# Designing a nanobody against a bacterial peptidase

The target is a peptidase from Betaproteobacteria, possibly a single domain of it. The binding site spans several strands and their neighbouring loops, mixing hydrophobic and charged side chains.

Target sequence: MEQLIRHPQATFLLRVRGDSMRGVGIFDGDVVLVDRAIRPRSGHVVIAVVDGEFVCKTLAIRADRVRLKAANPTFADIVPKEGQTLEIWGVVTAAIKQFKN

Starting nanobody: QVQLVESGGGLVQAGDSLRLSCAASGRTVRFLNLGWFRQAPGKERERVASINLQIDFIDYADSVKGRFTISRDNAKRTLYLQMNTLKPEDTAVYYCAATDDNLNKYWGQGTQVTVSS

Here is the predicted structure of the unmutated complex.
Amino acid sequence: MEQLIRHPQATFLLRVRGDSMRGVGIFDGDVVLVDRAIRPRSGHVVIAVVDGEFVCKTLAIRADRVRLKAANPTFADIVPKEGQTLEIWGVVTAAIKQFKN
Amino acid sequence: QVQLVESGGGLVQAGDSLRLSCAASGRTVRFLNLGWFRQAPGKERERVASINLQIDFIDYADSVKGRFTISRDNAKRTLYLQMNTLKPEDTAVYYCAATDDNLNKYWGQGTQVTVSS
Repeated sequence: MEQLIRHPQATFLLRVRGDSMRGVGIFDGDVVLVDRAIRPRSGHVVIAVVDGEFVCKTLAIRADRVRLKAANPTFADIVPKEGQTLEIWGVVTAAIKQFKN
Repeated sequence: QVQLVESGGGLVQAGDSLRLSCAASGRTVRFLNLGWFRQAPGKERERVASINLQIDFIDYADSVKGRFTISRDNAKRTLYLQMNTLKPEDTAVYYCAATDDNLNKYWGQGTQVTVSS
């Protein structure tokens, strides 16, 4: 368990719906582990808040510009517009697929 | 085009319950978020409750936690707000809102809720 959860008091479970992140192996109904203690960096899969709207995207930072990328070509990337707020709420560290039994 | 139509508003007494409905019709788009907002006279529009459709997450304003419940019926394309233990401070025009996956926002026309003492 310690290999999967580095910061137990800062780790949260969120269920994902839809297919926007399937390219990184996150599928509809999966549970993601989100660590709020990890400093977000370019390339991390993150839970971000853009103008109060929570999204799961890949964080891309280039020349101090931020892009929140979908991992599915049928979904749009989000580039925060002038006047919009952006917060990186946490870094996704794992995805758990639960099978029915 | 996407259309949102609210119903279920009215005049009630403090302590009563009321259920708002919001029907979505027209072109099908990918929604990221569905929610209820309200605006009282002389105040800014505020978020009351929302459902995030990507990260199965429900958020409530502190002023309504424990009293209001947001829910939806995907088959009927309908969003609901169950409002229990209503207070005069809940008096407002209530708006249904949706945000698509490009962060475009869609609004209903609003329904009046008036809570008298």

Every structure and outcome here is computed, not measured. Residues are numbered sequentially along each chain, without an antibody numbering scheme. All substitutions are in the binder, and each mutant is built on and compared with the working design, the best so far.

## 1. Positions 53 and 103

Is it fair to say that p.Leu53Tyr + p.Leu103Ile outperforms the starting design? No, predicted binding is on par, so the start remains the working design.

In CDR2, tyrosine only grazes target Arg17, as leucine did. In CDR3, isoleucine keeps leucine's hydrophobic contacts with target Val50 and Ile78 but leaves target Glu53.

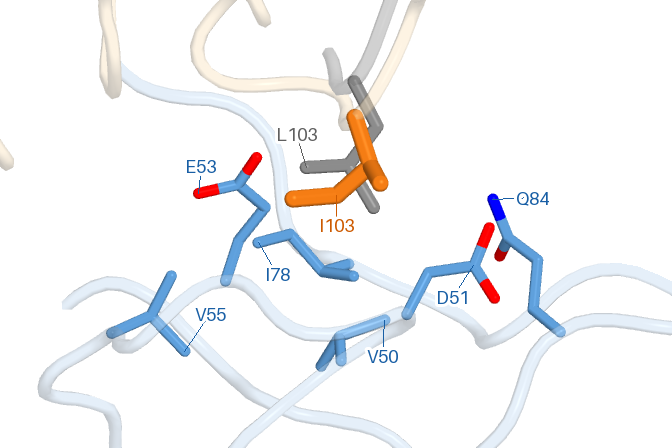
Close-up of p.Leu103Ile near target Val50, Glu53 and Ile78, with the old side chain gray, the new one orange and target residues blue. Dashes in these pictures mark polar contacts in a single prediction; the text follows the consensus of the predictions, so the two can differ.

## 2. Position 57

Does p.Phe57Leu reduce affinity? No, predicted affinity seems steady, and the working design stands.

The binder's CDR2 phenylalanine rests against target Phe54, whereas leucine makes no lasting contact. That aromatic pairing apparently contributes little.

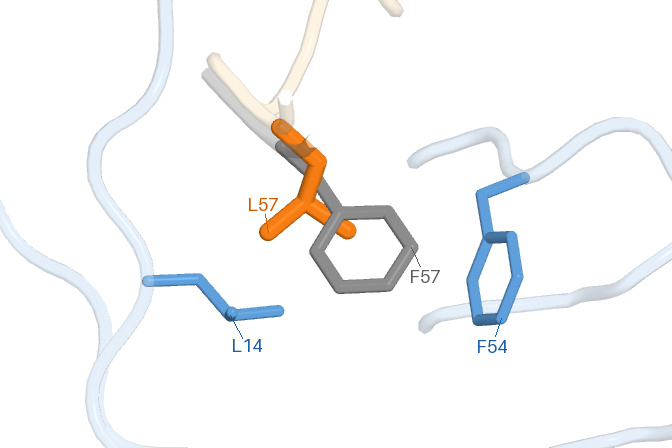
p.Phe57Leu beside target Leu14 and Phe54.

## 3. Positions 32, 54, 58 and 99

Does p.Leu32Asn + p.Gln54Leu + p.Ile58Lys + p.Thr99Lys damage binding? It does; predicted binding suffers badly.

No reliable pose emerges. Originally, binder Leu32 in CDR1 lies against target Val55, while binder Gln54 in CDR2 hydrogen-bonds to target Ser20 and the backbones of Arg17 and Cys56. Binder Thr99 in CDR3 bonds to target Glu53, and binder Ile58 has no stable contact. Leucine's side chain cannot hydrogen-bond as glutamine's does, which is one possible cause among several.

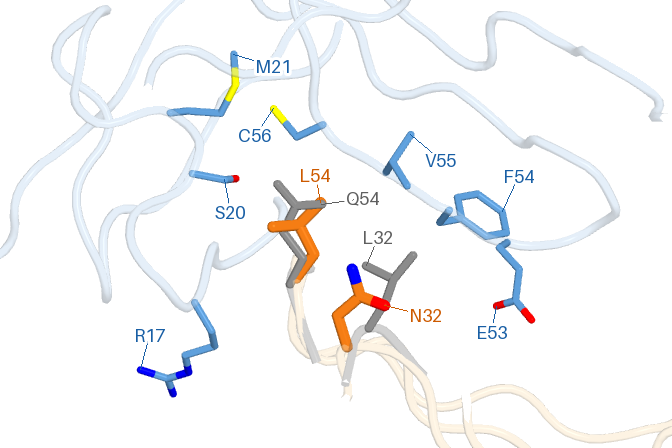
p.Gln54Leu and p.Leu32Asn laid onto the earlier pose, near target Arg17, Ser20, Val55 and Cys56.

## 4. Positions 32 and 53

Which binds more tightly, p.Leu32Tyr + p.Leu53Asp or the working design? The working design is predicted to, by far.

The mutant cannot be placed with confidence. Tyrosine may crowd the spot where binder Leu32 meets target Val55, but the new charge at binder position 53 could also be responsible.

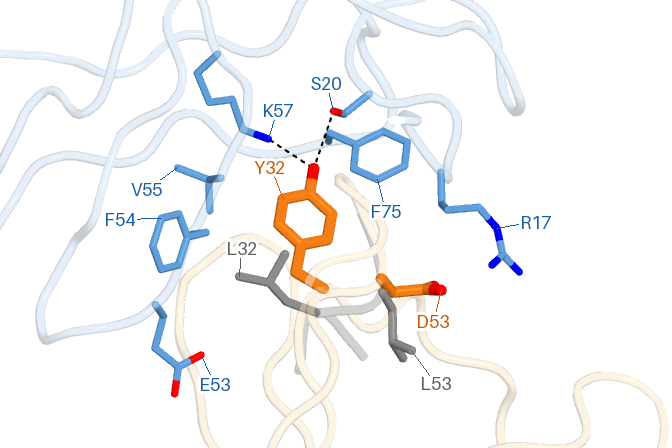
p.Leu32Tyr and p.Leu53Asp near target Arg17, Val55 and Lys57.

## 5. Position 32

Could p.Leu32Trp boost binding? No, it is predicted to reduce binding sharply.

This substitution alone leaves the pose uncertain. The space beside target Val55 probably fits leucine but not a large indole ring.

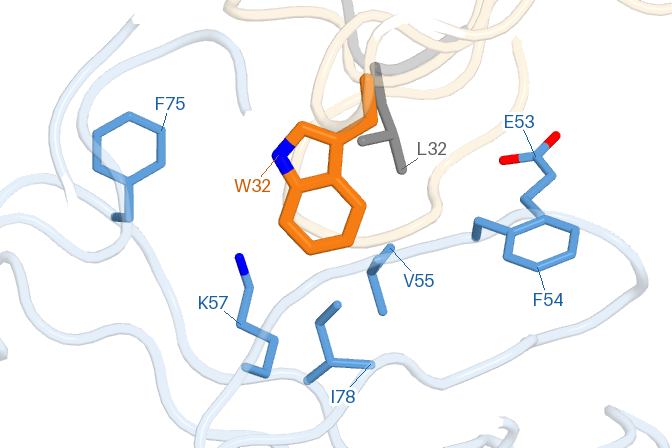
p.Leu32Trp near target Glu53, Val55 and Phe75.

## 6. Position 53

Is it fair to say that p.Leu53Arg outperforms the working design? No, it underperforms severely in the prediction.

Leucine only brushes target Arg17, yet with arginine no convincing complex forms. Repulsion between the two positive side chains is plausible, though unconfirmed.

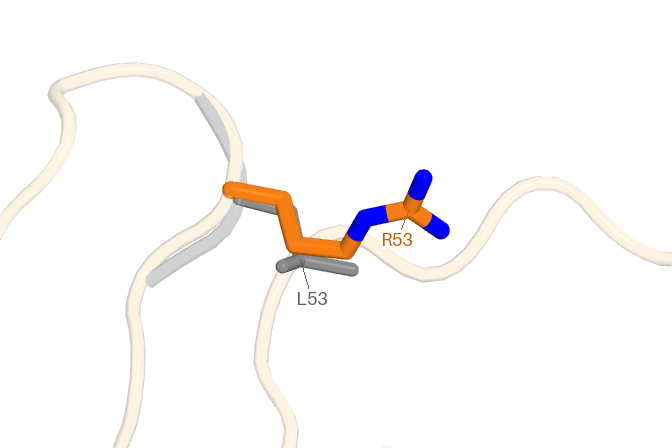
p.Leu53Arg, with no target residue near enough to draw.

## 7. Positions 30, 52, 56 and 101

Does p.Arg30Tyr + p.Asn52Thr + p.Asp56Leu + p.Asp101Gly reduce affinity? Yes, computed affinity falls steeply.

The pose becomes unreliable. In the working design, binder Arg30 in CDR1 hydrogen-bonds to target Thr74 and leans on Phe75. In CDR2, binder Asn52 bonds to the backbone of target Phe54, and binder Asp56 forms a salt bridge with target Arg17. Binder Asp101 in CDR3 is peripheral. With so many polar groups replaced together, none can be singled out.

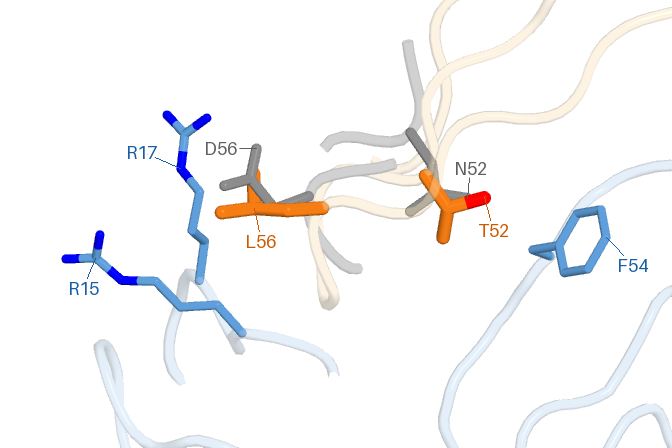
p.Asp56Leu and p.Asn52Thr near target Arg15, Arg17 and Phe54.

## 8. Positions 32 and 53

Does p.Leu32Asn + p.Leu53Val damage binding? It does; predicted binding suffers.

Asparagine trades leucine's contact with target Val55 for a hydrogen bond to the backbone of target Phe54, and valine settles against target Arg17. The binder shifts, losing the backbone bonds from its Asn52 to target Phe54 and its Gln54 to target Arg17. The new contacts apparently do not compensate.

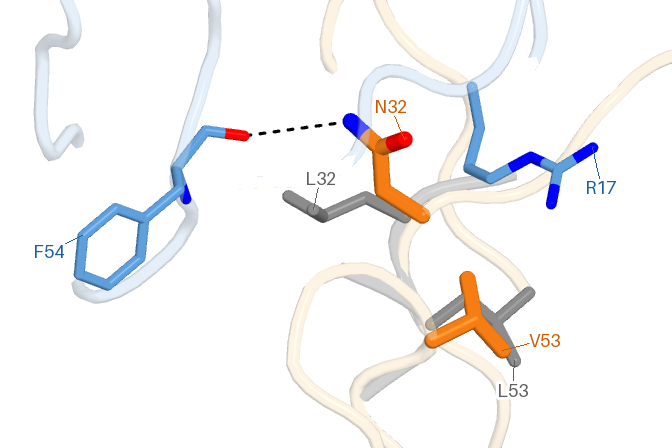
p.Leu32Asn and p.Leu53Val near target Arg17 and Phe54, with the old binder laid onto the new pose.

## 9. Positions 55 and 99

Which binds more tightly, p.Ile55Val + p.Thr99Ala or the working design? The prediction favors the working design.

Binder Ile55 in CDR2 sits in a hydrophobic patch of target Leu14, Ile47, Phe54 and Val55, while the shorter valine reaches only Leu14. Alanine cannot make threonine's hydrogen bond to target Glu53. Either loss could explain why the pose shifts and the same two backbone bonds break.

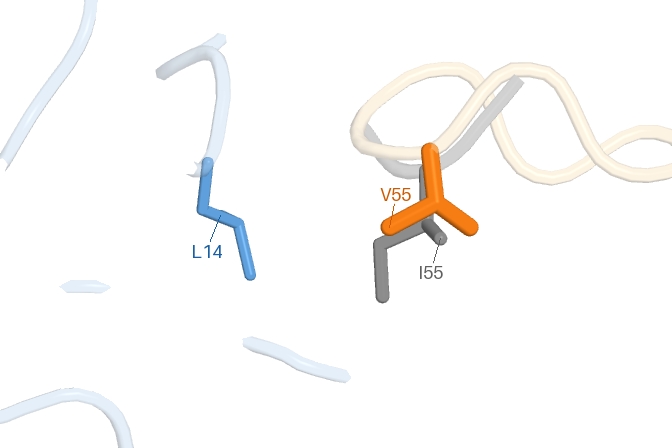
p.Ile55Val beside target Leu14, with the old binder laid onto the new pose.

## 10. Positions 32, 53, 55 and 56

Could p.Leu32Gly + p.Leu53Gly + p.Ile55Leu + p.Asp56Gly boost binding? No, a large loss is predicted.

There is no dependable pose. The glycines remove side chains that touch target Val55, Arg15 and Arg17 and may loosen the loops, while leucine reshapes the residue in the hydrophobic patch.

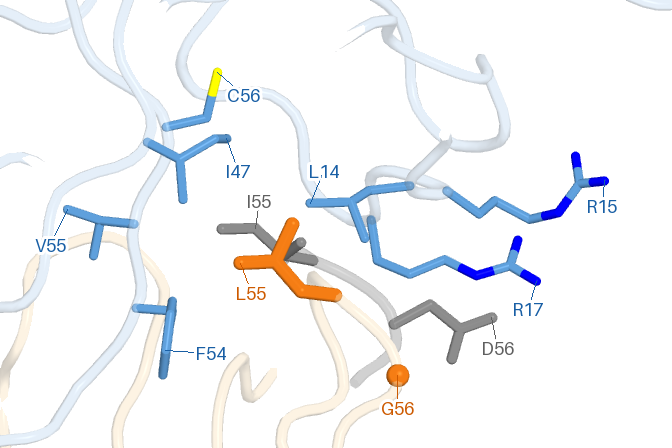
p.Ile55Leu and p.Asp56Gly near target Leu14, Arg15, Arg17 and Phe54.

## 11. Position 33

Is it fair to say that p.Asn33Ser outperforms the working design? Yes, it is predicted to bind better, and it becomes the working design.

In CDR1, asparagine both hydrogen-bonds to target Glu53 and presses against it. Serine keeps only the bond, so a small hydroxyl may serve this carboxylate with less crowding.

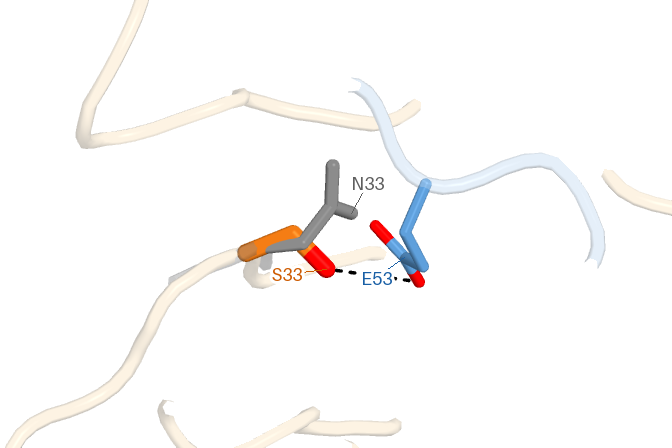
p.Asn33Ser beside target Glu53.

## 12. Positions 53, 54, 99 and 102

Does p.Leu53Asn + p.Gln54Asp + p.Thr99Arg + p.Asn102Gln reduce affinity? No, predicted affinity rises, and all four substitutions are carried forward.

Binder Asp54 keeps glutamine's hydrogen bonds and adds a salt bridge to target Lys57. Where threonine engaged only target Glu53, binder Arg99 forms salt bridges with both Asp51 and Glu53. Binder Gln102 in CDR3 gains a backbone hydrogen bond to target Lys81, and binder Asn53 stays marginal. Charge pairing plausibly explains the gain, although no substitution is isolated and binder Lys105 loses its bridge to target Glu53.

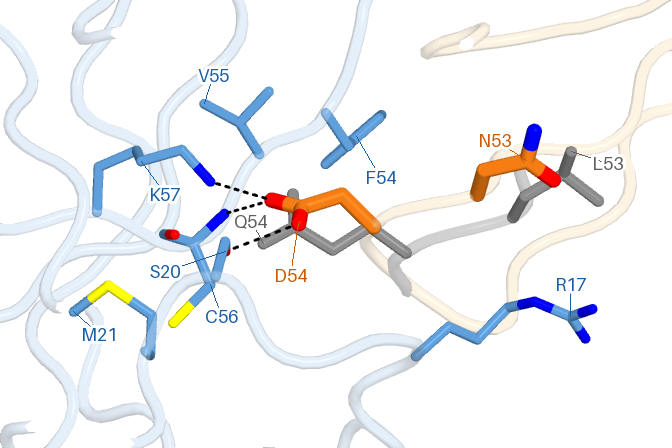
p.Gln54Asp and p.Leu53Asn near target Arg17, Ser20, Cys56 and Lys57.

## 13. Position 53

Does p.Asn53Trp damage binding? It does; modelled binding suffers heavily.

Like asparagine, tryptophan scarcely meets target Arg17, and binder Ile55 loses touch with target Val55. These small changes do not explain so large a drop. Bulk alone is a doubtful cause, since tyrosine was tolerated in mutant 1.

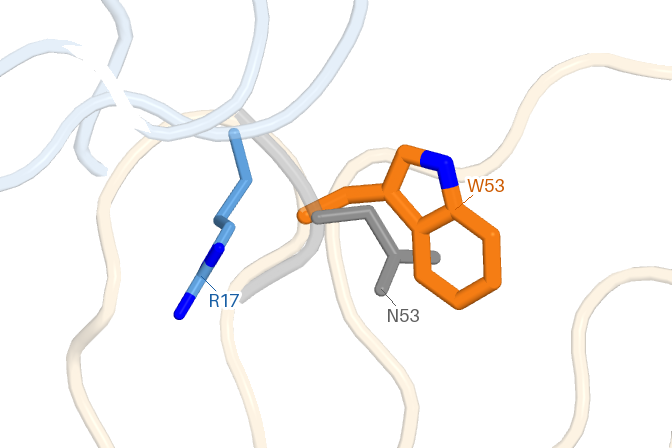
p.Asn53Trp beside target Arg17.

## 14. Positions 54, 99, 101 and 102

Which binds more tightly, p.Asp54Gln + p.Arg99Thr + p.Asp101Glu + p.Gln102Asn or the working design? The working design, by a wide predicted margin.

Three substitutions restore starting residues, removing the salt bridges to target Lys57, Asp51 and Glu53 and the bond to target Lys81. Binder Glu101 remains peripheral, like aspartate. This supports the value of those interactions as a group.

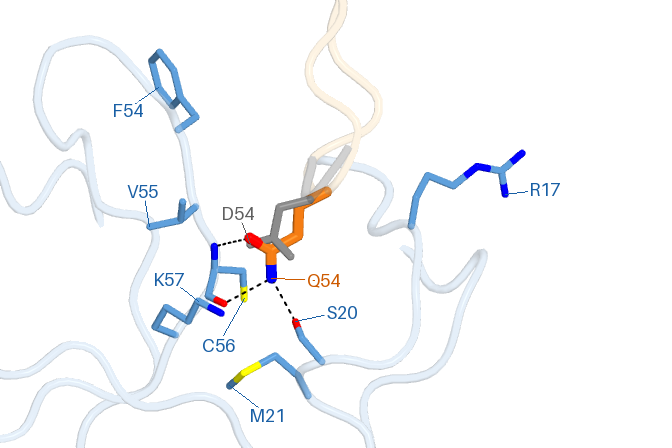
p.Asp54Gln near target Arg17, Ser20, Cys56 and Lys57.

## 15. Positions 30 and 55

Could p.Arg30Ser + p.Ile55Leu boost binding? No, binding is expected to weaken greatly.

Serine gives up arginine's hydrogen bond to the backbone of target Thr74 and its packing against Phe75. Leucine stays in the hydrophobic patch, exchanging target Val55 for Val16 and Ile47. The lost arginine contacts look the likelier cause, but the substitutions are not tested separately.

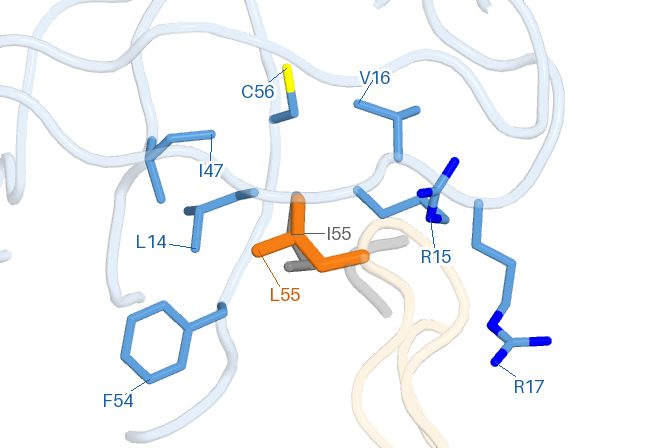
p.Ile55Leu among target Leu14, Val16, Ile47 and Phe54.

## 16. Position 54

Is it fair to say that p.Asp54Trp outperforms the working design? No, its predicted binding is far poorer.

Tryptophan keeps the backbone bond to target Arg17 and lies against target Ser20 and Phe75. However, it forfeits aspartate's hydrogen bonds to target Ser20 and Cys56 and the salt bridge to Lys57. Added packing seems a poor replacement for this polar network.

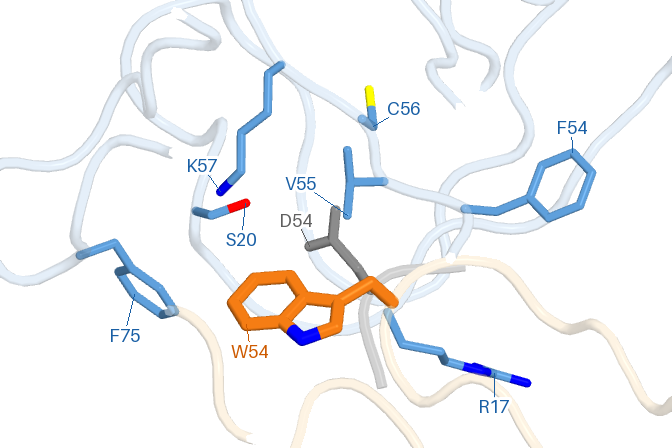
p.Asp54Trp near target Ser20, Cys56, Lys57 and Phe75.

## 17. Positions 56 and 105

Does p.Asp56Trp + p.Lys105His reduce affinity? No, computed affinity increases, and this pair joins the working design.

Tryptophan loses aspartate's salt bridge to target Arg17 but keeps the backbone bond to Arg15 and packs against both arginines. Aromatic rings can stack favorably on arginine's flat, positive end, which may help here. Binder Asn52 also gains a backbone bond to target Arg17. Neither lysine nor histidine at binder position 105 in CDR3 holds a steady contact, so tryptophan is the likelier, though unproven, contributor.

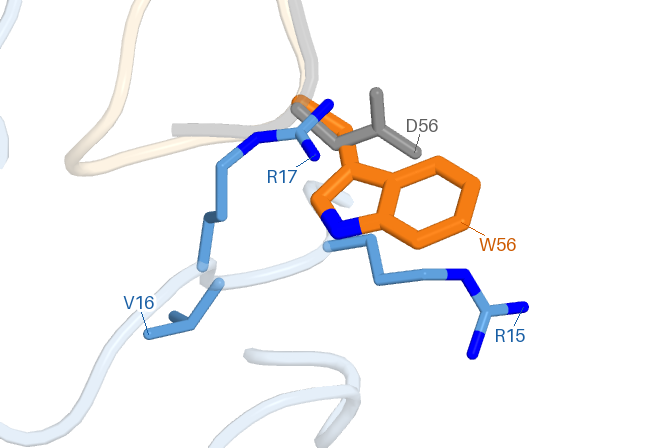
p.Asp56Trp beside target Arg15, Val16 and Arg17.

## 18. Positions 33, 53, 54 and 101

Does p.Ser33Tyr + p.Asn53Asp + p.Asp54Ile + p.Asp101Phe damage binding? It does; predicted binding suffers severely.

No trustworthy pose remains. Isoleucine cannot sustain binder Asp54's side-chain bonds, and tyrosine may crowd target Glu53 where serine fitted. The other two substitutions alter marginal contacts but cannot be ruled out.

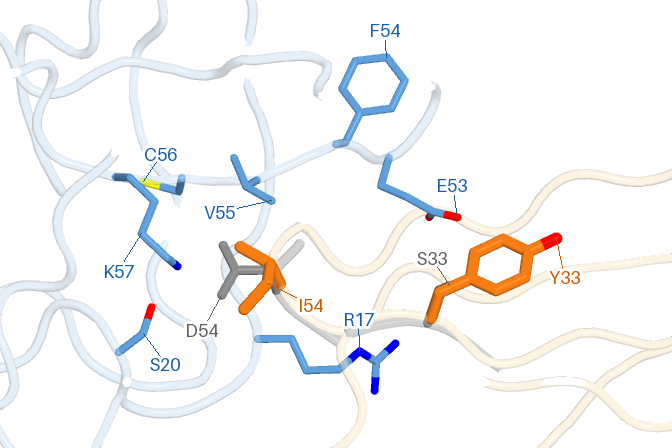
p.Asp54Ile and p.Ser33Tyr laid onto the earlier pose, near target Ser20, Glu53 and Lys57.

## 19. Positions 32 and 99

Which binds more tightly, p.Leu32Ile + p.Arg99Asn or the working design? The working design is far ahead in the prediction.

Isoleucine keeps leucine's contact with target Glu53 but misses Val55. Neutral asparagine hydrogen-bonds to target Glu53, yet loses arginine's salt bridges and its reach to Asp51. Both losses may matter.

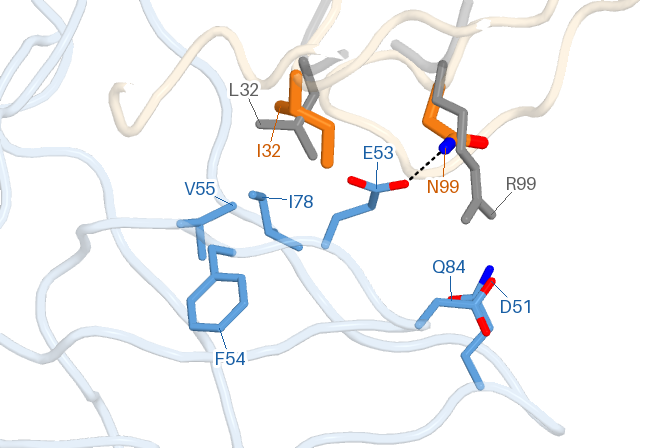
p.Arg99Asn and p.Leu32Ile near target Asp51, Glu53 and Val55.

## What the target asks of a binder

The best design is mutant 17, carrying p.Asn33Ser + p.Leu53Asn + p.Gln54Asp + p.Asp56Trp + p.Thr99Arg + p.Asn102Gln + p.Lys105His. It is predicted to bind far better than the start, with a confidently modelled interface.

Final sequence: QVQLVESGGGLVQAGDSLRLSCAASGRTVRFLSLGWFRQAPGKERERVASINNDIWFIDYADSVKGRFTISRDNAKRTLYLQMNTLKPEDTAVYYCAARDDQLNHYWGQGTQVTVSS

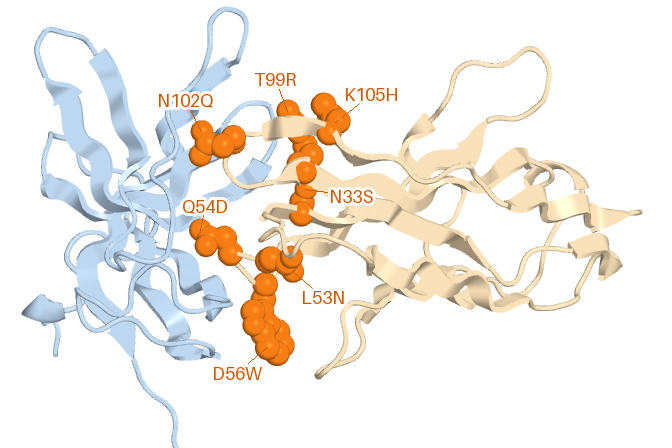
The final complex, with the target pale blue, the binder pale orange and side chains that differ from the start as orange spheres.

The predictions favor a CDR2 held by hydrogen bonds to the target backbone at Arg15, Arg17, Phe54 and Cys56. Within that loop, they favor binder Asp54 facing target Ser20 and Lys57, hydrophobic Ile55 against target Phe54, and probably aromatic Trp56 against the two target arginines.

The target's acidic Asp51 and Glu53 appear to suit a long, positive side chain at binder position 99, with a small hydrogen-bond donor at 33 for Glu53. Binder Leu32 against target Val55 and binder Arg30 against target Thr74 and Phe75 seem worth keeping, although most evidence comes from combined substitutions. Binder positions 57 and 103 tolerate the hydrophobic replacements tried.

The predictions argue most directly against tryptophan at binder positions 32, 53 and 54, and arginine at 53. They also disfavor the combinations that strip away the salt bridges of binder Asp54 and Arg99 or displace CDR2 from the target backbone.